The target was a DUF3244 domain-containing protein from Flavobacterium.

Target sequence: MNKKSLSLLLIIFCFITGFTHAQQLEERRVKIEITLIEGNKSITAVARTVAFSFTRPTAIADGPQKNYYLSIDFEKLDVNLLRAFARNKNGIDGQLTMVDLNGKTPSRKYEFKAATLDALSDQLNGDYSSTYFSLNCASLIIDGVTIE

Starting minibinder: SERTILIILLIINTIMAIATLEKLDRAYRRERSRRRWVYNAARQHPEKGKAFREQIKEDLKELYRRYLRIRRKIIAIYLTHTIILIALILQ

Here is the predicted structure of the unmutated complex.
């Protein structure tokens, strides 16, 4: 292989490397989907990060107890998801699934009932968007296990 | 001449390395800023958002580790190209 052919291969390799690395940084390892169930309809959105927490109540509340907190962020605000919460102010049922895209760990499923939107923060600028939801849920089932 | 062509290719290789690293740095800063913003949004709910903030901290650590791995790969590839080109120039 002569010097010119070797140098051309190096340049082509550099272009391929640059293209590939941009994709590697943005790759997700886990796919998180939230699905809201509204009657016979369902609304699905992809989330970036999710965390669950549970707090034992210390005060008596008027009406249904919603002690399970689900915090979710999205790269982009889904208007259909927001509209579903607005239509169902007393709560909406749904599920959230987490799937390892590499297949190395088992998937996990959260089923929640009577979720209400407790807080919404939304940001859009020229470089990115982010949306944060805080949900209060009346009940939670993790992989078939009811948390009460 | 062949030597002149190789020197030009070495300059191009260096420019491409810098451009690639800058593209990676911009992508990292963007993804880091996005996560920092959502962390601050969750601070408005100290008890309810605590688990989420801890998850975001772990996500930031993972992002940084991935950034470093990719950065090392880029440097290794372009350094290898540089060494080969210099060897061909000196030959």

All structures and binding outcomes described here were predicted by computation, and none was measured.

## Candidate 1: I56E

According to the model, I56E likely had no effect on binding, and the starting design remained the parent sequence. Ile56, in the binder's second helix, rested against target Thr49, whereas glutamate found no lasting partner. Elsewhere, binder Arg34 gained a salt bridge to target Asp73 while binder Arg30 lost one to target Glu26. The hydrophobic contact at position 56 appeared dispensable, or at least readily compensated.

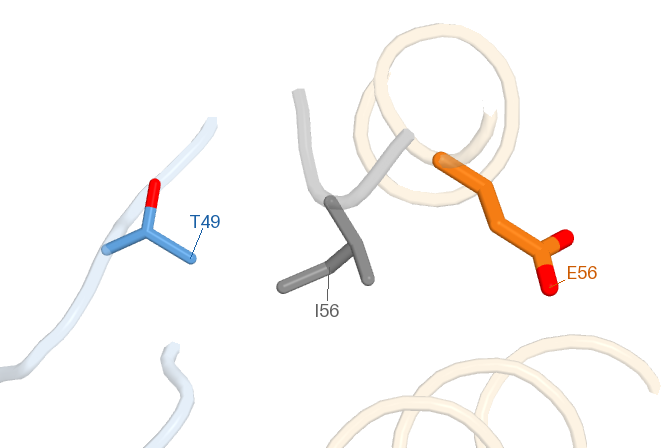
Substitution I56E beside target Thr49, with the old side chain in gray, the new one in orange and the target in blue. These views use one predicted model apiece and draw its polar contacts as dashes; a bond that most other predictions lack is treated as absent in the text.

## Candidate 2: A41L+L88E

Judged against the parent sequence, A41L+L88E conferred weaker predicted binding and was discarded. In the binder, Ala41 of the first helix had lain against target Tyr132, and Leu88 had only grazed target Lys3. The variant could not be placed reliably on the target. Leucine may have crowded the tyrosine, but its effect could not be separated from that of the new glutamate.

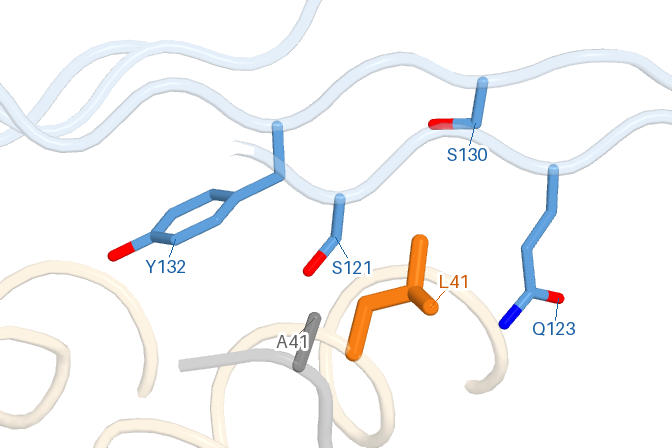
Substitution A41L among target Ser121, Gln123, Ser130 and Tyr132.

## Candidate 3: E62D

The computed binding of the E62D variant was on par with that of the parent sequence, which was retained. Glu62, in the binder's second helix, only brushed target Arg29, and the shorter aspartate made no persistent contact. Although the charges were complementary, so marginal a pairing probably had little to lose.

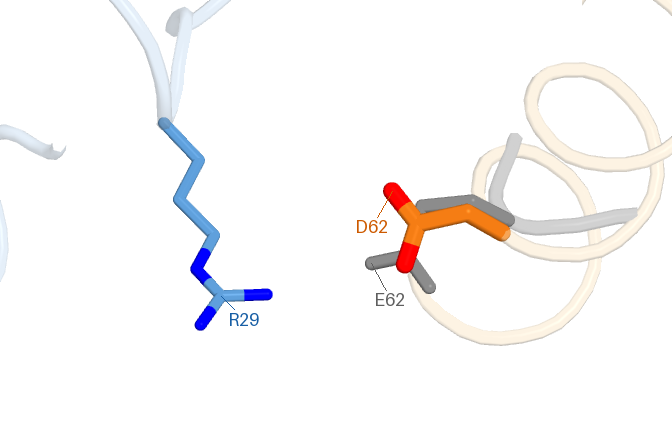
Substitution E62D near target Arg29.

## Candidate 4: H81N

Altering the binder by H81N left its modelled grip about as it was, and the substitution was not kept. His81, late in the binder's second helix, lay against target Leu10 and Phe13; asparagine met Cys14 instead. The smaller polar side chain thus stayed in touch with the same target helix, which may explain why the ring could be spared.

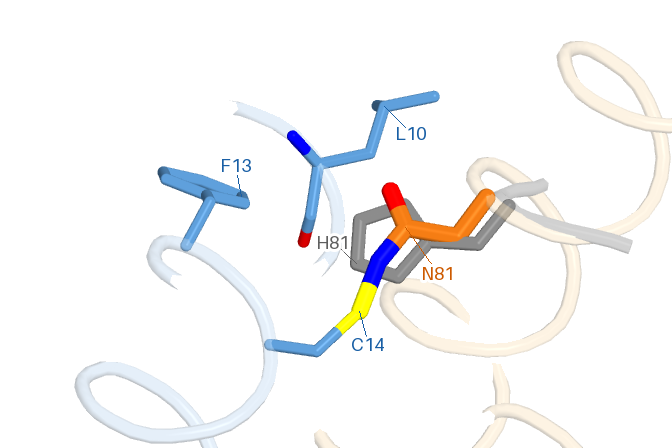
Substitution H81N with target Leu10, Phe13 and Cys14.

## Candidate 5: A42N+Y78F

The binder bearing A42N+Y78F was predicted to engage the target less tightly than the parent sequence and was set aside. Binder Ala42 had placed its methyl group against target Tyr132, while binder Tyr78 had no consistent partner. No dependable arrangement of the new complex emerged. A larger, polar asparagine beside the target's ring was the more plausible cause, although the pair did not isolate it.

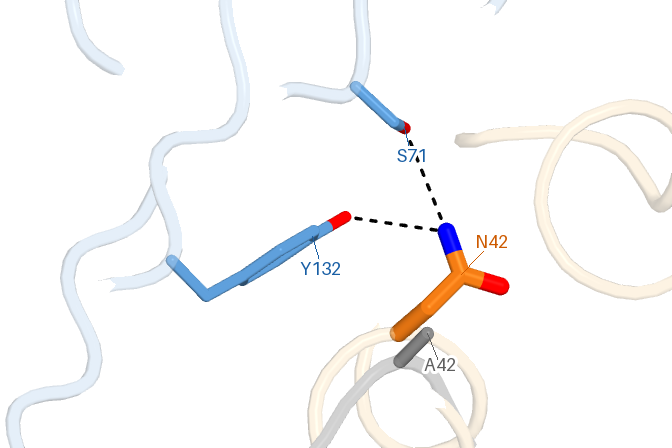
Substitution A42N near target Ser71 and Tyr132.

## Candidate 6: A42L

The model indicated that A42L likely diminished binding greatly, and the parent sequence stood. With leucine in place of the alanine that had met target Tyr132, the binder no longer had a well-defined position on the target. This time the substitution acted alone. Since leucine is nonpolar and well suited to helices, size was the likely fault: the first helix apparently approached the target's sheet too closely here to admit it.

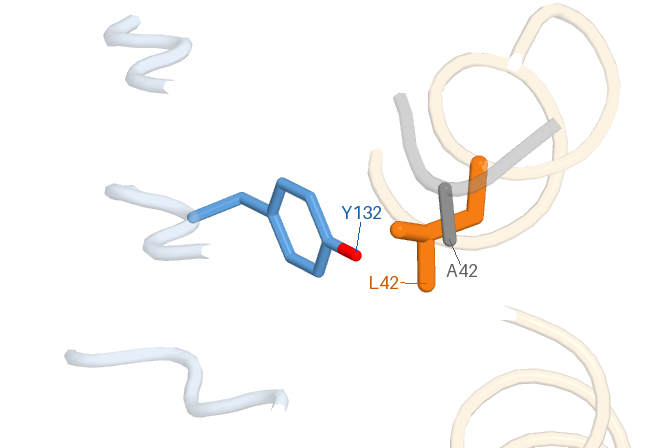
Substitution A42L beside target Tyr132, with the variant superimposed on the parent's pose.

## Candidate 7: K48L+R66K

Relative to the parent sequence, K48L+R66K reduced predicted binding and was rejected. Lys48, in the binder's connecting loop, had formed a salt bridge with target Asp118 and a backbone hydrogen bond with Ser53; leucine preserved only the contact with target Tyr69. At binder position 66, lysine still touched target Leu25, but its hydrogen bond went to the backbone of Gln24, whereas arginine's had gone to that of Leu25. Polar interactions changed at both sites, so neither substitution could be blamed alone.

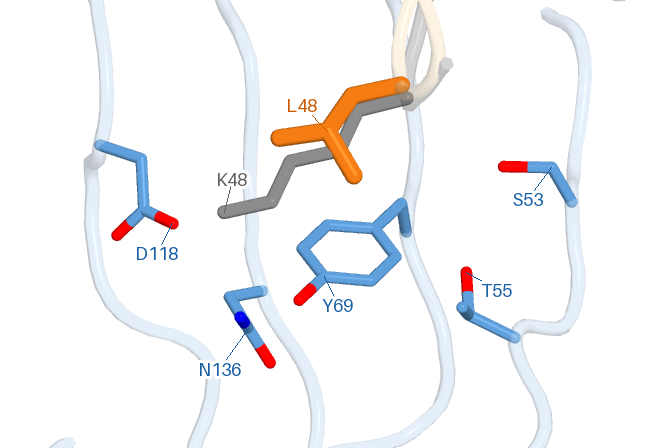
Substitution K48L with target Ser53, Thr55, Tyr69, Asp118 and Asn136.

## Candidate 8: M16G+A27I

For M16G+A27I, computed binding was stronger than that of the parent sequence, and both substitutions were carried forward. Binder Ala27 had scarcely reached target Leu25, whereas isoleucine settled against Leu25 and Glu26. Glycine at position 16 gave up most of methionine's contact with target Phe15. Between these first-helix sites, binder Thr20 and Lys23 now met target Phe19, and binder Leu24 met Ala22.

Isoleucine plausibly filled a gap, while removing methionine may have let the helices lie closer together. Neither substitution was tested alone.

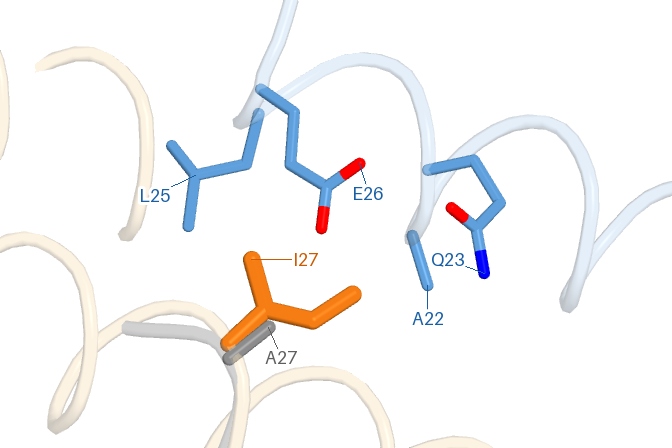
Substitution A27I with target Ala22, Gln23, Leu25 and Glu26.

## Candidate 9: H81Y

With H81Y, the predicted hold on the target was essentially unchanged, so the new parent sequence stayed. In that parent, binder His81 touched target Leu10, Ile11 and Cys14. Tyrosine kept these neighbors and added a hydrogen bond to the backbone of target Ser7. Such a bond must compete with water and may yield little; binder Arg66 also came near the like charge of target Arg29.

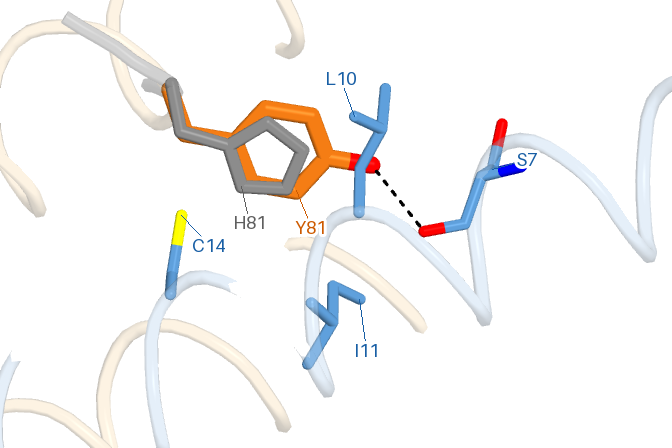
Substitution H81Y with target Ser7, Leu10, Ile11 and Cys14.

## Candidate 10: F52D+Y78L

The binder carrying F52D+Y78L was expected to engage the target far less tightly than the parent sequence and was discarded. Binder Phe52, early in the second helix, had spread across target Thr49, Ala51, Ser71, Ile72, Asp73 and Tyr132, and binder Tyr78 had met target Cys14. The variant had no credible docking arrangement. Aspartate would remove a broad nonpolar face and bring negative charge near target Asp73, making F52D the likelier cause, though Y78L may have contributed.

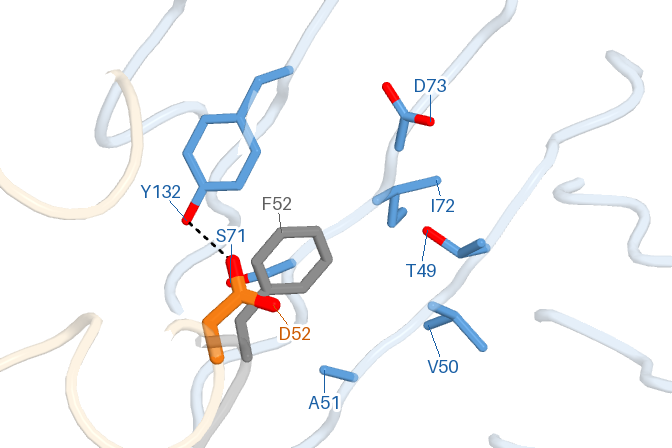
Substitution F52D among target Thr49, Val50, Ala51, Ser71, Ile72, Asp73 and Tyr132.

## Candidate 11: K23L+R30K

By the model's account, K23L+R30K likely made no difference to binding, and it was not adopted. Leucine at binder position 23 kept lysine's contact with target Phe19 and extended to Ala22. Farther along the first helix, lysine reproduced both the salt bridge of binder Arg30 to target Glu26 and its contact with Tyr128, suggesting that either cation could serve. The added packing, including new contacts with target Phe15 and Thr17, brought no evident benefit.

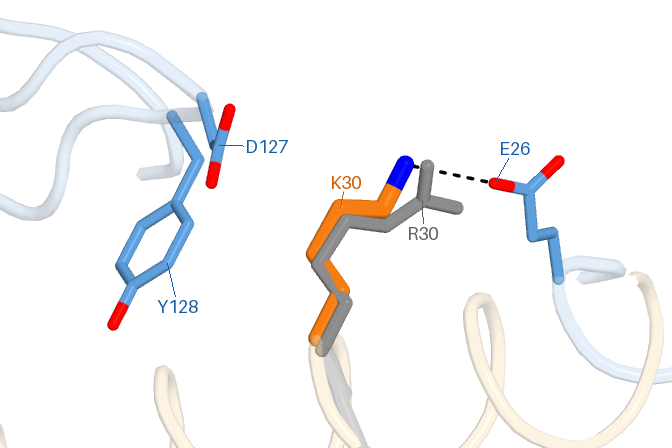
Substitution R30K with target Glu26, Asp127 and Tyr128.

## Candidate 12: T20S+F52W

Compared with the parent sequence, T20S+F52W conferred much weaker predicted binding and was dropped. Serine retained the contacts of binder Thr20 with target Gly18 and Phe19. Tryptophan at binder position 52 reached target Val50 but lost Ile72 and Asp73. Around it, binder Val38 and Ala42 parted from target Tyr132, and binder Ile56 from Thr49. This pattern suggested that the larger ring wedged the surfaces apart, although a cost from T20S was not excluded.

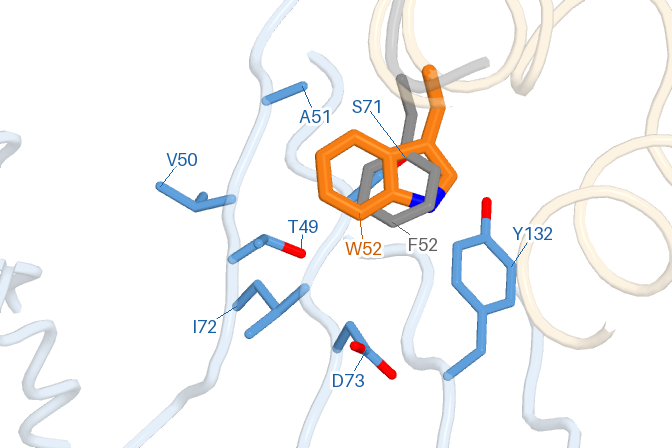
Substitution F52W among target Thr49, Val50, Ala51, Ser71, Ile72, Asp73 and Tyr132.

## Candidate 13: N13E+R34K

Modelled binding of the N13E+R34K variant was comparable to that of the parent sequence, which remained in place. Glutamate at binder position 13 touched target Ile11, as asparagine had. Lysine at position 34 formed a salt bridge with target Glu75 but lacked arginine's hydrogen bond to the Ser129 backbone, and it still lay near the positive charge of target Arg48. The gain and loss may have balanced.

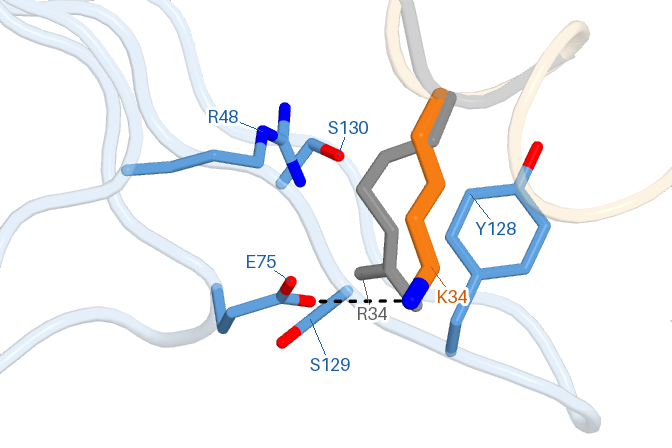
Substitution R34K with target Arg48, Glu75, Tyr128, Ser129 and Ser130.

## Candidate 14: K23Y

Introducing K23Y tightened the binder's predicted grip, and this variant became the parent sequence. Binder Lys23 had touched only target Phe19. Tyrosine lay along target Phe19, Ala22 and Gln23 and formed a hydrogen bond with that glutamine. An aromatic ring with a polar tip seemed well matched to this mixed surface. The leucine tried earlier, alongside R30K, had reached Ala22 but had not engaged Gln23.

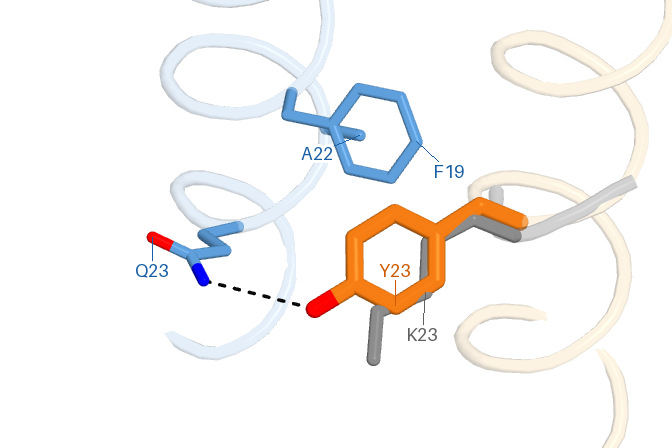
Substitution K23Y with target Phe19, Ala22 and Gln23.

## Candidate 15: N13H

The binder bearing N13H engaged the target more tightly in the model than the parent sequence did, and it took that sequence's place. Histidine, in the first helix, kept asparagine's contact with target Ile11 and also reached Cys14. Binder Leu6 gained contact with target Lys4, and binder His81 with target Phe13. The flat imidazole probably covered this largely nonpolar stretch better than asparagine or the earlier glutamate.

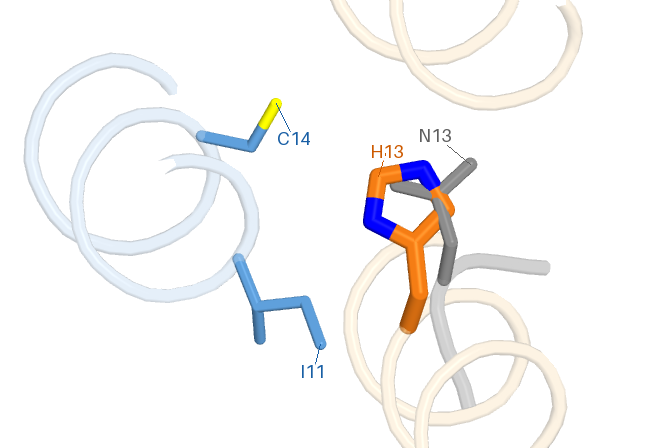
Substitution N13H beside target Ile11 and Cys14.

## Candidate 16: A41D+F52S

The prediction was that A41D+F52S likely weakened binding severely, and the pair was rejected. Aspartate at binder position 41 barely reached target Tyr132, and serine at position 52 reduced phenylalanine's broad footprint to a glancing touch on target Ala51. New hydrogen bonds from binder Trp37 and Lys48 did not make up the deficit. Both substitutions put polar groups where nonpolar ones had fitted closely, so either or both could have been responsible.

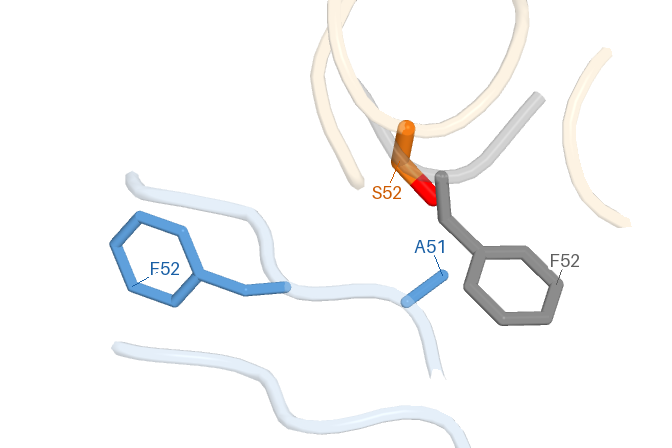
Binder substitution F52S near the target's Ala51 and Phe52, with the parent superimposed on the variant's pose.

## Candidate 17: L9W+K48G

Set against the parent sequence, L9W+K48G conferred no clear change in predicted binding and was not retained. Tryptophan at binder position 9 kept target Ile11 and added Leu8. Glycine in the loop lost the contact with target Tyr69 and the salt bridge to Asp118, but made a backbone hydrogen bond to Ser71. The salt bridge therefore seemed replaceable in this setting, a reason not to attribute the K48L+R66K result to its loss alone.

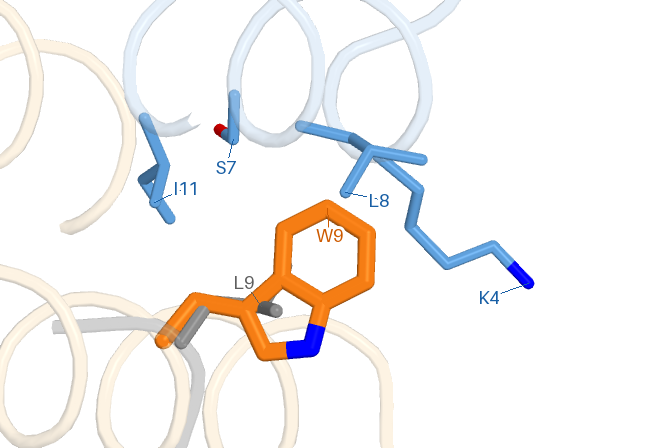
Substitution L9W with target Lys4, Ser7, Leu8 and Ile11.

## Candidate 18: A41V

Binding computed for the A41V variant roughly matched that of the parent sequence, and alanine stayed. Valine maintained the contact with target Tyr132 and also touched Ser121. Binder position 41 thus appeared to have room for a modest nonpolar enlargement, without profiting from it.

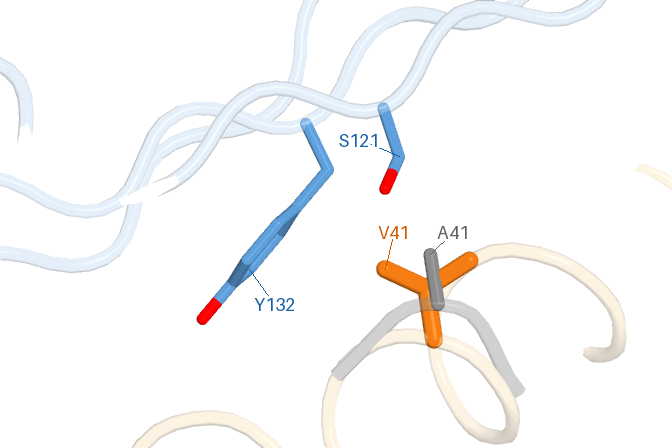
Substitution A41V beside target Ser121 and Tyr132.

## Candidate 19: A51V

Changing the binder by A51V kept its expected grip about the same, and the parent sequence stood. Binder Ala51, early in the second helix, only skimmed the target's Ala51, Phe52 and Ser53. Valine made firmer contact with that serine, but a small nonpolar addition against a polar residue probably offered little.

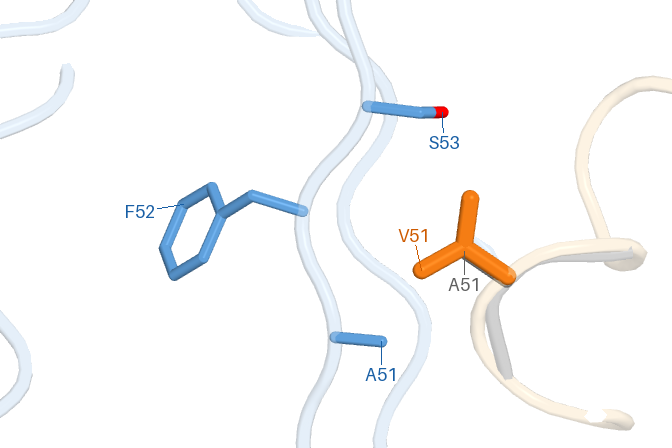
Binder substitution A51V near the target's Ala51, Phe52 and Ser53.

## The resulting design and the target's preferences

The best design was candidate 15, which carried N13H+M16G+K23Y+A27I. It was predicted to bind far better than the starting design, and its interface was modelled with confidence.

Final sequence: SERTILIILLIIHTIGAIATLEYLDRIYRRERSRRRWVYNAARQHPEKGKAFREQIKEDLKELYRRYLRIRRKIIAIYLTHTIILIALILQ

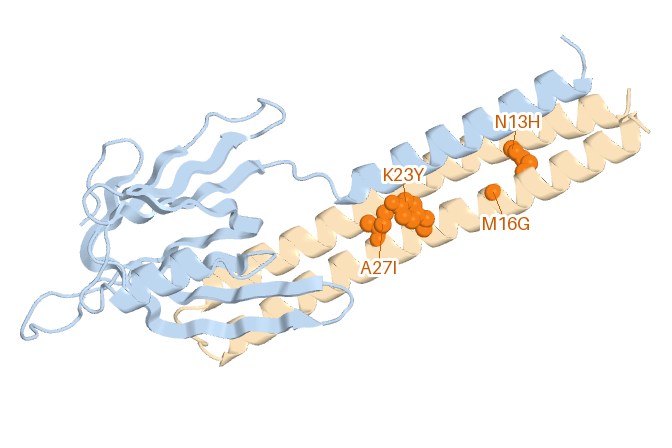
The final complex, with the target in pale blue, the binder in pale orange and the side chains that differ from the start as orange spheres.

Against the target's sheet, the predictions favored an exact fit: phenylalanine at binder position 52, alanine at 42, and alanine or valine at 41, all meeting target Tyr132. Binder Trp37 and Val38 extended this patch but were never varied. Every large predicted loss involved position 42 or 52. Added bulk at 42 was the clearest thing to avoid. Polar or oversized replacements at 52, and leucine or aspartate at 41, were also disfavored, though only in paired substitutions.

All the predicted gains arose along the target's helix. There the model favored histidine at binder position 13 against target Ile11 and Cys14, tyrosine at 23 across target Phe19, Ala22 and Gln23, and isoleucine at 27 against target Leu25, accompanied by glycine at 16. Binder positions 51, 56, 62 and 81 tolerated the replacements tried, and an extra salt bridge or hydrogen bond did not reliably help. Overall, the predictions favored a binder that preserved the close nonpolar fit around target Tyr132 and covered the target's helix more fully with rings and branched side chains.